Substitutions in a nanobody against fibrillarin

The target is the eukaryotic rRNA 2'-O-methyltransferase fibrillarin.

Target sequence: MLVTKNLAPGESVYGEKRISIEGNVDGTKTEYRVWNPFRSKLAAGVLGGLDDIFIKPGAKVLYLGAASGTSVSHVADIVGPEGIVYAVEFSPRSGRDLINMAKKRTNVIPIVEDARLPNKYRMLLSIVDVIFADVAQPDQARIVIHNAQSFLKDQGHIIISIKASCIDSTVPPETVFAAEVETLKKSNFKPLEQVTLEPYERDHAMVTATYYRHGKAI

Starting nanobody, numbered sequentially along the chain: EVKLVESGGGLVQPGGSLRLSCAASGRTFPPAYMGWYRQTPGKQRDLVAGIVKFSPPEYGDSVKGRFTISRDNTKNTVYLQMNSLKPEDTAVYYCAAAVIPPSGDSSYKYWGQGTQVTVSS

Here is the predicted structure of the unmutated complex.
Amino acid sequence: MLVTKNLAPGESVYGEKRISIEGNVDGTKTEYRVWNPFRSKLAAGVLGGLDDIFIKPGAKVLYLGAASGTSVSHVADIVGPEGIVYAVEFSPRSGRDLINMAKKRTNVIPIVEDARLPNKYRMLLSIVDVIFADVAQPDQARIVIHNAQSFLKDQGHIIISIKASCIDSTVPPETVFAAEVETLKKSNFKPLEQVTLEPYERDHAMVTATYYRHGKAI
Amino acid sequence: EVKLVESGGGLVQPGGSLRLSCAASGRTFPPAYMGWYRQTPGKQRDLVAGIVKFSPPEYGDSVKGRFTISRDNTKNTVYLQMNSLKPEDTAVYYCAAAVIPPSGDSSYKYWGQGTQVTVSS
């Protein structure tokens, strides 16, 4: 299993196990949180074979579909104090939990807004390096495209979690994934990797892509 | 069970460089953590550098700026580039790993056999 360095030592976000690694002889320890792929689709994608997720120390990340902040908290640990995570969640209930988690991780900016309407939160963020999307809506590709047009830097990257049954349960999942990828290609994205999320999620794919704001990559 | 094999130690003059390697084998899961520790006779093992897949590396205060840890996840190998070596860097260098099985309920720590680094004129 994967771990991330705990930005809030001594605390878990979703009951995950923590491990302490001995440091110098003075008893200094570094605490890591176990990154559970059954609770984080991004972790499932990494374990499913994604080579690069573009989320690294210092990155600015727009996270669409943050829910209660489980996966967001790990992204926050990865980007560290020099990075930032803009976490968009529509549900007030999940948003409350997200805000509570963000009190301990000051590099997380919770945005309780509709990801379909990026103009409503445009004033809250700058240009980002990466968009991660886990929005269980039939129009997720369009939502990602609109947010990329507003916020994603040229040659920035997206990571999108695709749940086939959320989009079209009447066709094979592979057909759904291919259609979503084609929609992205038509909108200035160049797909990089695609993996399935088994055994952690069924009929899910995770796709990475590069965004070309000023030109097409085919 | 995981087996850790260090290589790259030896004798070097002050100001010189060495690169240590540690390969992890005989396991079904990639280590969540890999690190380098060193020990001089009569002292406890001390952190030199530690790395996980997605966080900045950790370094001991005395080696920060001189040593660089890196990891090749495709080979499950960790490297330690040691530059500007000093006589006080003389020690046995041990590779360490922490493995977390898919259940996530426990962690297992492993140590290599060590490789000697000697810095003297």
């Amino acid at each position: 299993m994967l771990v991330t360095k705990n930005l809030a030592p001594g605390e878990s976000v979703y009951g995950e196990k923590r491990i302490s690694i001995e440091g110098n002889v003075d008893g200094t320890k570094t605490e890591y949180r176990v990154w559970n792929p059954f609770r984080s689709k991004l972790a499932a994608g990494v374990l499913g074979g994604l080579d690069d997720i573009f989320i690294k120390p210092g990155a600015k990340v727009l996270y669409l579909g943050a829910a209660s902040g489980t996966s967001v908290s790990h992204v926050a640990d990865i980007v560290g104090p020099e990075g930032i995570v803009y976490a968009v969640e529509f549900s007030p209930r999940s948003g409350r939990d997200l805000i509570n988690m963000a009190k301990k991780r000051t590099n997380v900016i919770p945005i309780v807004e509709d990801a379909r309407l990026p103009n409503k939160y445009r004033m809250l963020l700058s240009i980002v390096d990466v968009i991660f999307a886990d929005v269980a809506q039939p129009d997720q590709a369009r939502i990602v495209i609109h947010n990329a047009q507003s916020f994603l830097k040229d040659q920035g990257h997206i990571i999108i979690s695709i749940k086939a049954s959320c989009i079209d349960s009447t066709v094979p999942p592979e057909t759904v994934f291919a259609a979503e990828v084609e929609t992205l290609k038509k909108s200035n994205f160049k797909p990089l990797e695609q993996v399935t999320l088994e055994p952690y999620e069924r009929d899910h794919a995770m796709v990475t892509a590069t965004y070309y704001r000023h030109g097409k990559a085919i | 069970e995981v087996k850790l094999v260090e290589s790259g130690g030896g004798l070097v003059q002050p100001g010189g460089s060495l690169r240590l390697s540690c390969a992890a084998s005989g396991r079904t899961f990639p280590p969540a953590y890999m690190g380098w520790y060193r020990q001089t006779p009569g002292k406890q093992r001390d952190l030199v550098a530690g790395i996980v897949k997605f966080s900045p590396p950790e370094y001991g205060d005395s080696v920060k700026g001189r040593f660089t840890i890196s990891r090749d996840n495709t080979k499950n190998t960790v490297y330690l580039q040691m530059n500007s070596l000093k006589p006080e860097d003389t020690a046995v260098y041990y590779c360490a790993a922490a493995v977390i099985p898919p259940s996530g309920d426990s962690s297992y720590k492993y140590w290599g056999q060590g490789t000697q680094v000697t810095v003297s004129s």

All structures and binding outcomes here are computed predictions, and none has been measured in an assay.

1. My read on F54M, S55G and P102M: a large loss in predicted affinity. In the parent sequence, CDR2 residue Phe54 sits among target Leu2, Trp35, Val46, Ile53 and Ile78, and Ser55 hydrogen-bonds to the backbone of target Lys5. Pro102 in CDR3 only grazes target Met1. The variant cannot be placed reliably on the target. Removing the ring from that hydrophobic pocket is a plausible cause, but the substitutions are not separated.

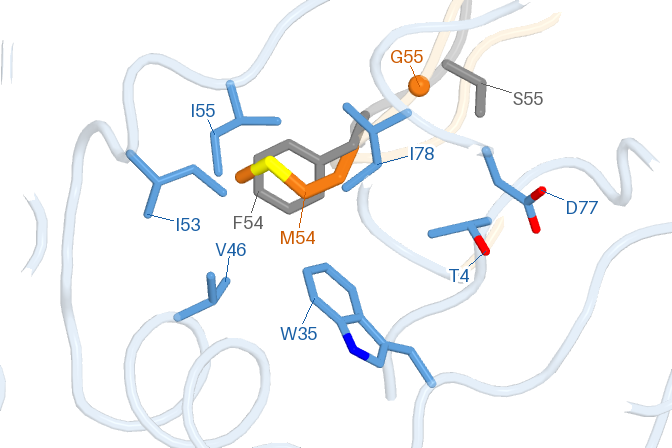
F54M and S55G near target Trp35, Val46, Ile53 and Ile78, with old side chains gray, new ones orange and target residues blue. The close-ups each come from a single predicted structure, whose polar contacts are dashed; the discussion ignores those that don't recur across predictions.

2. Logged A32L. Predicted affinity for the target: much worse. Ala32 in CDR1 rests against target Val3, and with leucine there no dependable binding mode emerges. The space probably fits a methyl group but not a larger, branched side chain.

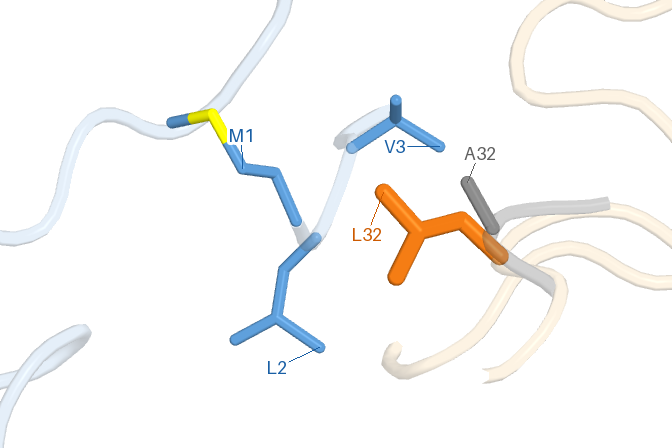
A32L overlaid on the parent's pose, beside target Met1, Leu2 and Val3.

3. Summary for E58W and K109M: a predicted setback. Glu58 in CDR2 forms a salt bridge with target Lys5 and lies against Thr30, whereas tryptophan meets target Thr28 instead. Lys109 in CDR3 hydrogen-bonds to the backbone of target Ser20, whereas methionine merely brushes target Ile21. Framework Tyr37 and Asp46 also lose their hydrogen bonds to the target backbone, and binder Lys53 leaves target Val46. The added hydrophobic surface seems a poor trade for these polar contacts.

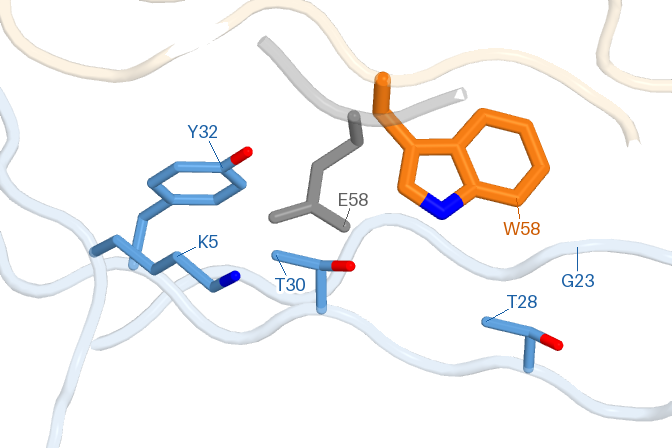
E58W with target Lys5, Thr28, Thr30 and Tyr32.

4. What F54G does to predicted binding, relative to the parent sequence, is reduce it sharply. Glycine offers no side chain to the pocket around target Trp35, Val46 and Ile78, and no credible complex results. This single substitution suggests that binder Phe54 is an anchor, though added loop flexibility may also hurt.

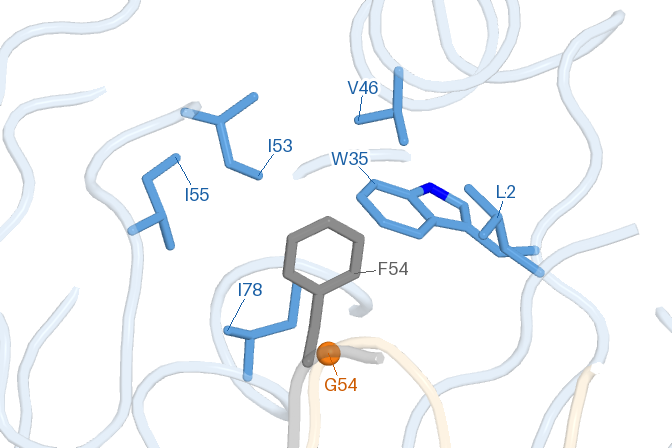
F54G overlaid on the parent's pose, with target Leu2, Trp35, Val46, Ile53 and Ile78.

5. Entry for F54W, S55N and P102W: a large predicted regression from the parent sequence. The binder's placement becomes uncertain, leaving no new contacts to compare with the packing of its Phe54 or the hydrogen bond of its Ser55. Tryptophan may be too large for the pocket, but either accompanying substitution could also be responsible.

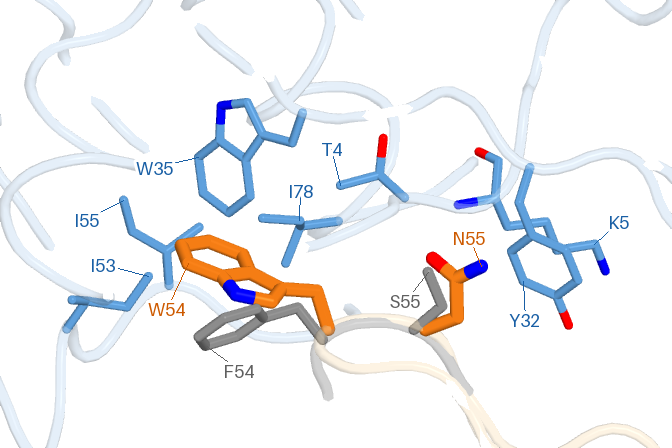
F54W and S55N overlaid on the parent's pose, near target Lys5, Trp35, Ile53 and Ile78.

6. My read on S103I: a large loss in expected affinity. Ser103 in CDR3 makes only glancing contact with target Met1, yet the variant finds no reliable position. The contacts do not explain this. A bulky, beta-branched residue may disturb the shape of the loop.

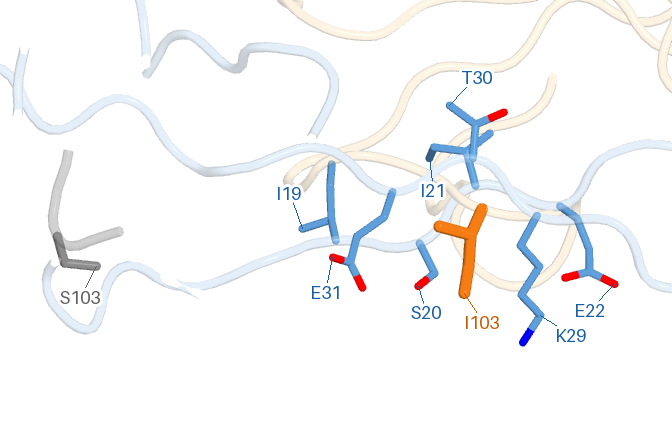
S103I overlaid on the parent's pose, with target Ile19, Ser20, Ile21 and Glu22.

7. Logged F54Y. Predicted affinity: about the same. Binder Tyr54 keeps the packing against target Trp35, Val46, Ile53 and Ile78, though not Leu2. The pocket appears to accept either six-membered aromatic ring, with no evident benefit from the hydroxyl. The parent sequence keeps phenylalanine.

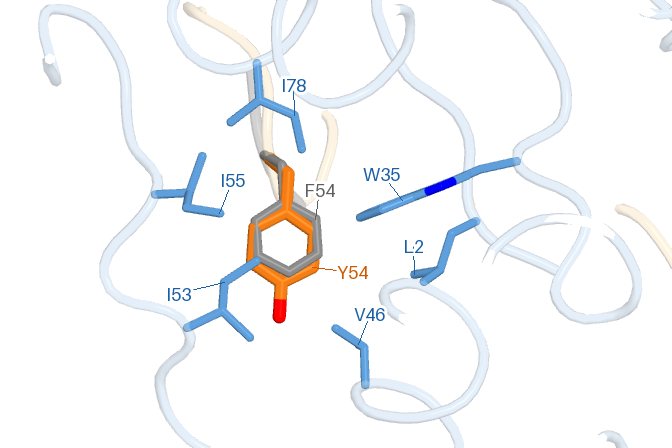
F54Y among target Leu2, Trp35, Val46, Ile53 and Ile78.

8. Summary for I100M, P101D and S103G: a roughly neutral change in the prediction. In CDR3, Met100 covers target Met1, Ile19 and Val34 as isoleucine does, but lacks the main-chain hydrogen bond to Met1. Binder Asp101 and Gly103 give up faint contacts with that same residue. Binder Lys53 also leaves target Val46, and Ser55 loses its bond to target Lys5. These contacts seem dispensable or compensated here, and the substitutions are not kept.

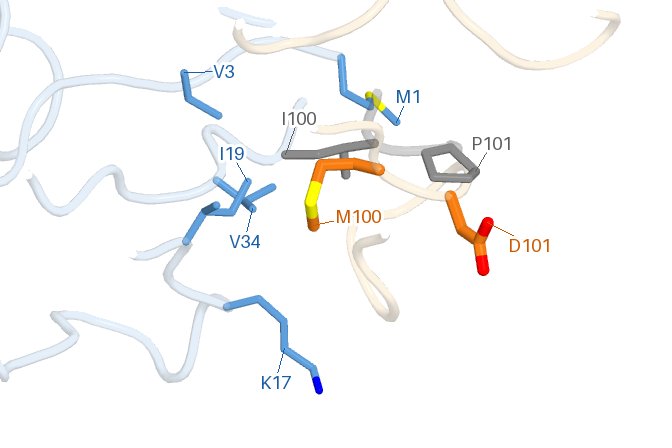
I100M and P101D with target Met1, Lys17, Ile19 and Val34.

9. What K53Y and G104L do to modelled binding is weaken it greatly. In the parent sequence, CDR2 Lys53 leans on target Val46, and CDR3 Gly104 skims target Met1 and Lys17. The variant has no trustworthy bound arrangement. Tyrosine could crowd the pocket's edge, or leucine could restrict a turn that needs glycine.

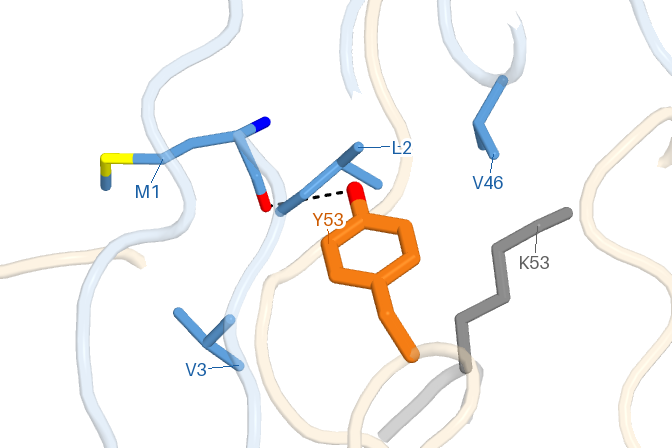
K53Y with target Met1, Leu2, Val3 and Val46.

10. Entry for K53R and I100V: a predicted improvement on the parent sequence. Binder Arg53 exchanges lysine's contact with target Val46 for hydrogen bonds to the backbone of target Leu50 and Asp51. Binder Val100 keeps the main-chain bond to target Met1 and the packing with Met1 and Val34, but no longer reaches Ile19. Binder Ser55 loses its bond to target Lys5. Arginine's guanidinium suits backbone carbonyls and may explain the gain, although valine's share is unknown. Both substitutions are carried forward.

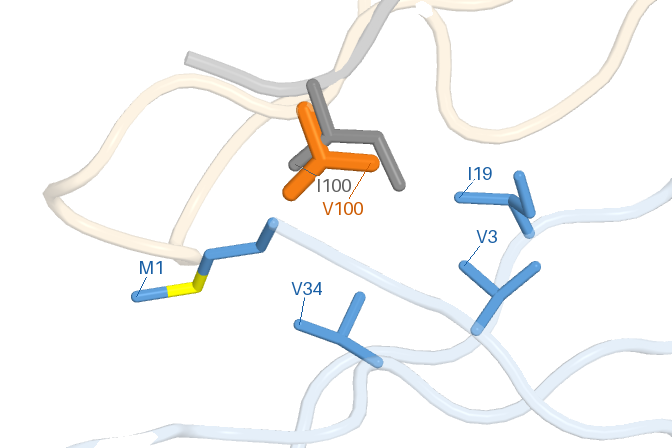
I100V with target Met1, Val3, Ile19 and Val34.

11. My read on Y33V, F54V and P56Y: a steep fall in predicted affinity. Each replaces a packing residue, with CDR1 Tyr33 lying on target Ile21, CDR2 Phe54 in the hydrophobic pocket, and CDR2 Pro56 on target Pro57. No convincing complex remains. The valines probably underfill spaces occupied by rings, and losing proline may loosen CDR2, but the blame cannot be divided.

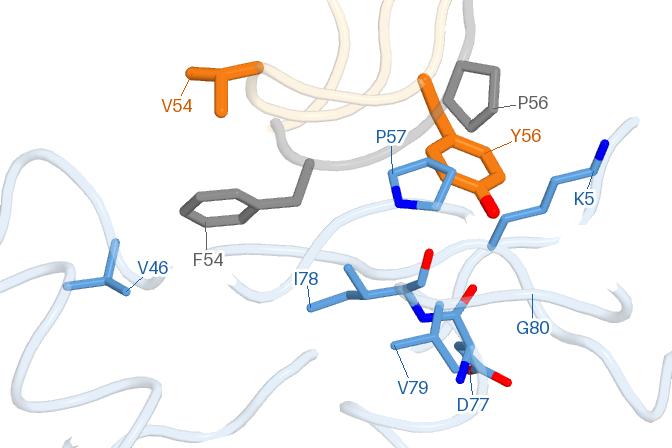
F54V and P56Y overlaid on the parent's pose, near target Lys5, Val46, Pro57 and Ile78.

12. Logged S55A. Predicted affinity: improved. Binder Ser55 no longer hydrogen-bonds to target Lys5 in this parent sequence, and both serine and alanine only brush it. Next door, binder Phe54 regains its contact with target Leu2. Removing an unused hydroxyl may lower the cost of shedding water or help the ring settle. S55A joins the parent sequence.

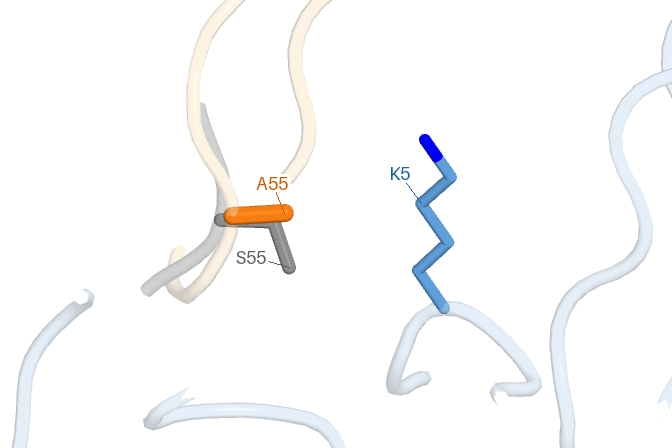
S55A beside target Lys5.

13. Summary for F29N and R53Y: a major predicted setback. Phe29 in CDR1 has only marginal contact with target Met1, while binder Arg53 bonds to the backbone of target Leu50 and Asp51. The variant cannot be positioned with confidence. Tyrosine lacks arginine's spread of hydrogen-bond donors and also appears at this position in variant 9, but it is not tested alone in either. Losing Phe29 might separately unsettle CDR1.

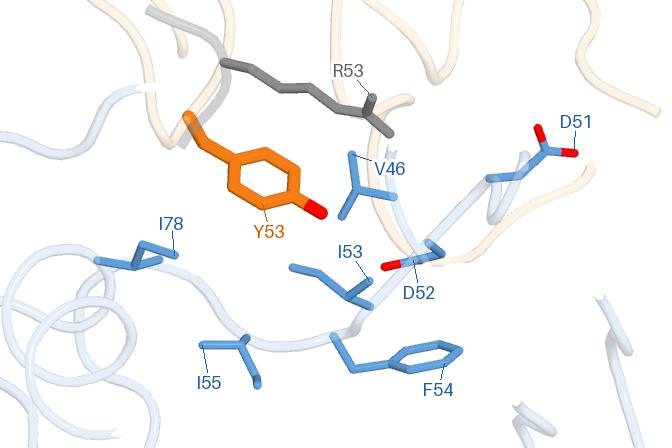
R53Y with target Val46, Asp51, Asp52, Ile53 and Ile78.

14. What S103K and G104P do to predicted binding is reduce it severely. The original CDR3 residues lightly touch target Met1, with Gly104 also near target Lys17, and neither replacement holds a lasting contact. The binder shifts on the target, losing the hydrogen bonds from its Val100 to target Met1 and from its Lys109 to target Ser20. Proline may force a different loop shape, though the long, positive lysine could contribute.

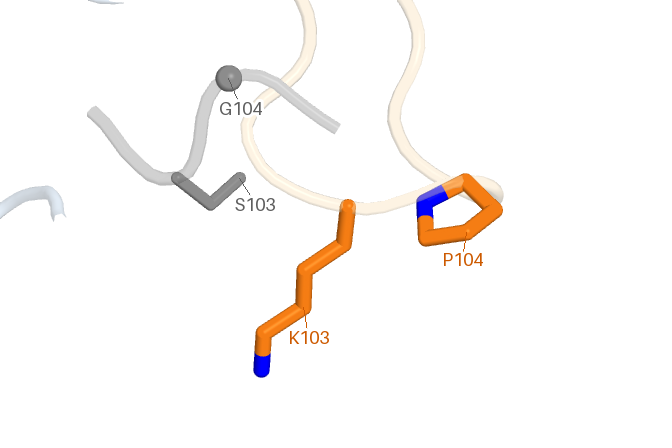
G104P and S103K, with the parent overlaid on the variant's pose and no target residue near enough to draw.

15. Entry for A98Y, P101S and S103D: a predicted improvement on the parent sequence. Ala98 in CDR3 scarcely reaches target Ile21, whereas tyrosine lies against target Ile19 and Ile21 and hydrogen-bonds to Glu22. Binder Ser101 and Asp103 stay at the fringe of target Met1. Framework Asp46 and Leu47 gain hydrogen bonds to target Asn24, while binder Val100 and Lys109 lose theirs to target Met1 and Ser20. A ring with a polar tip suits this hydrophobic patch beside a carboxylate, though its effect is not isolated. All three substitutions are kept.

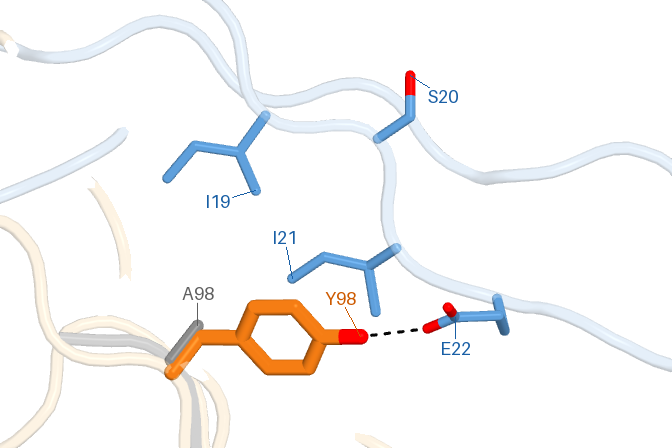
A98Y with target Ile19, Ser20, Ile21 and Glu22.

The best design carries K53R, S55A, A98Y, I100V, P101S and S103D. It is predicted to bind far better than the starting nanobody, with a confidently modelled interface.

Final sequence: EVKLVESGGGLVQPGGSLRLSCAASGRTFPPAYMGWYRQTPGKQRDLVAGIVRFAPPEYGDSVKGRFTISRDNTKNTVYLQMNSLKPEDTAVYYCAAYVVSPDGDSSYKYWGQGTQVTVSS

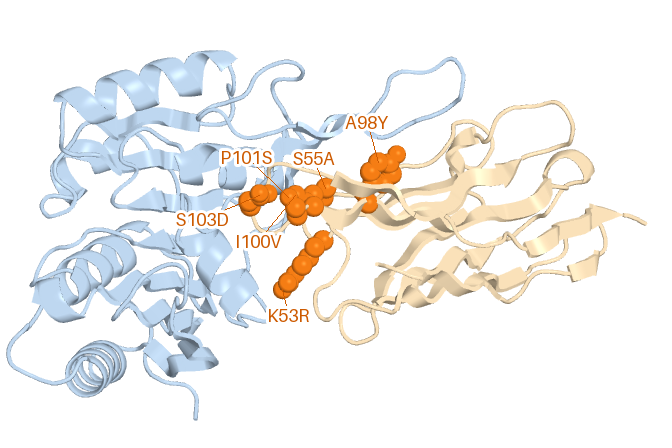
The final complex, with the target pale blue, the binder pale orange and side chains that differ from the start as orange spheres.

Against this target, the predictions favor phenylalanine or tyrosine at binder position 54, filling the pocket lined by target Trp35, Val46, Ile53 and Ile78. Flanking it, they favor alanine at 55 and arginine at 53, which reaches the target backbone and is tested only together with Val100. In CDR3, the preferred combination puts Tyr98 across target Ile19, Ile21 and Glu22, and a hydrophobic residue at 100 against target Met1 and Val34.

The favored design also keeps a small Ala32 against target Val3, Tyr33 and Val52 against target Tyr32, and Pro56 against target Pro57. Binder Glu58 and Lys109 form salt bridges with target Lys5 and Glu22, respectively, while framework Tyr37, Asp46, Leu47 and Asp61 hydrogen-bond to the target loop from Glu22 to Val25.

The predictions most clearly disfavor removing the ring at binder position 54, leucine at 32 and isoleucine at 103. With less certainty, because the evidence comes from combined substitutions, they disfavor methionine, valine or tryptophan at 54, tyrosine at 53, hydrophobic replacements at 58 and 109, and replacing Pro102 or Gly104. The CDR3 tip has little contact with the target, yet it appears to tolerate bulky residues poorly.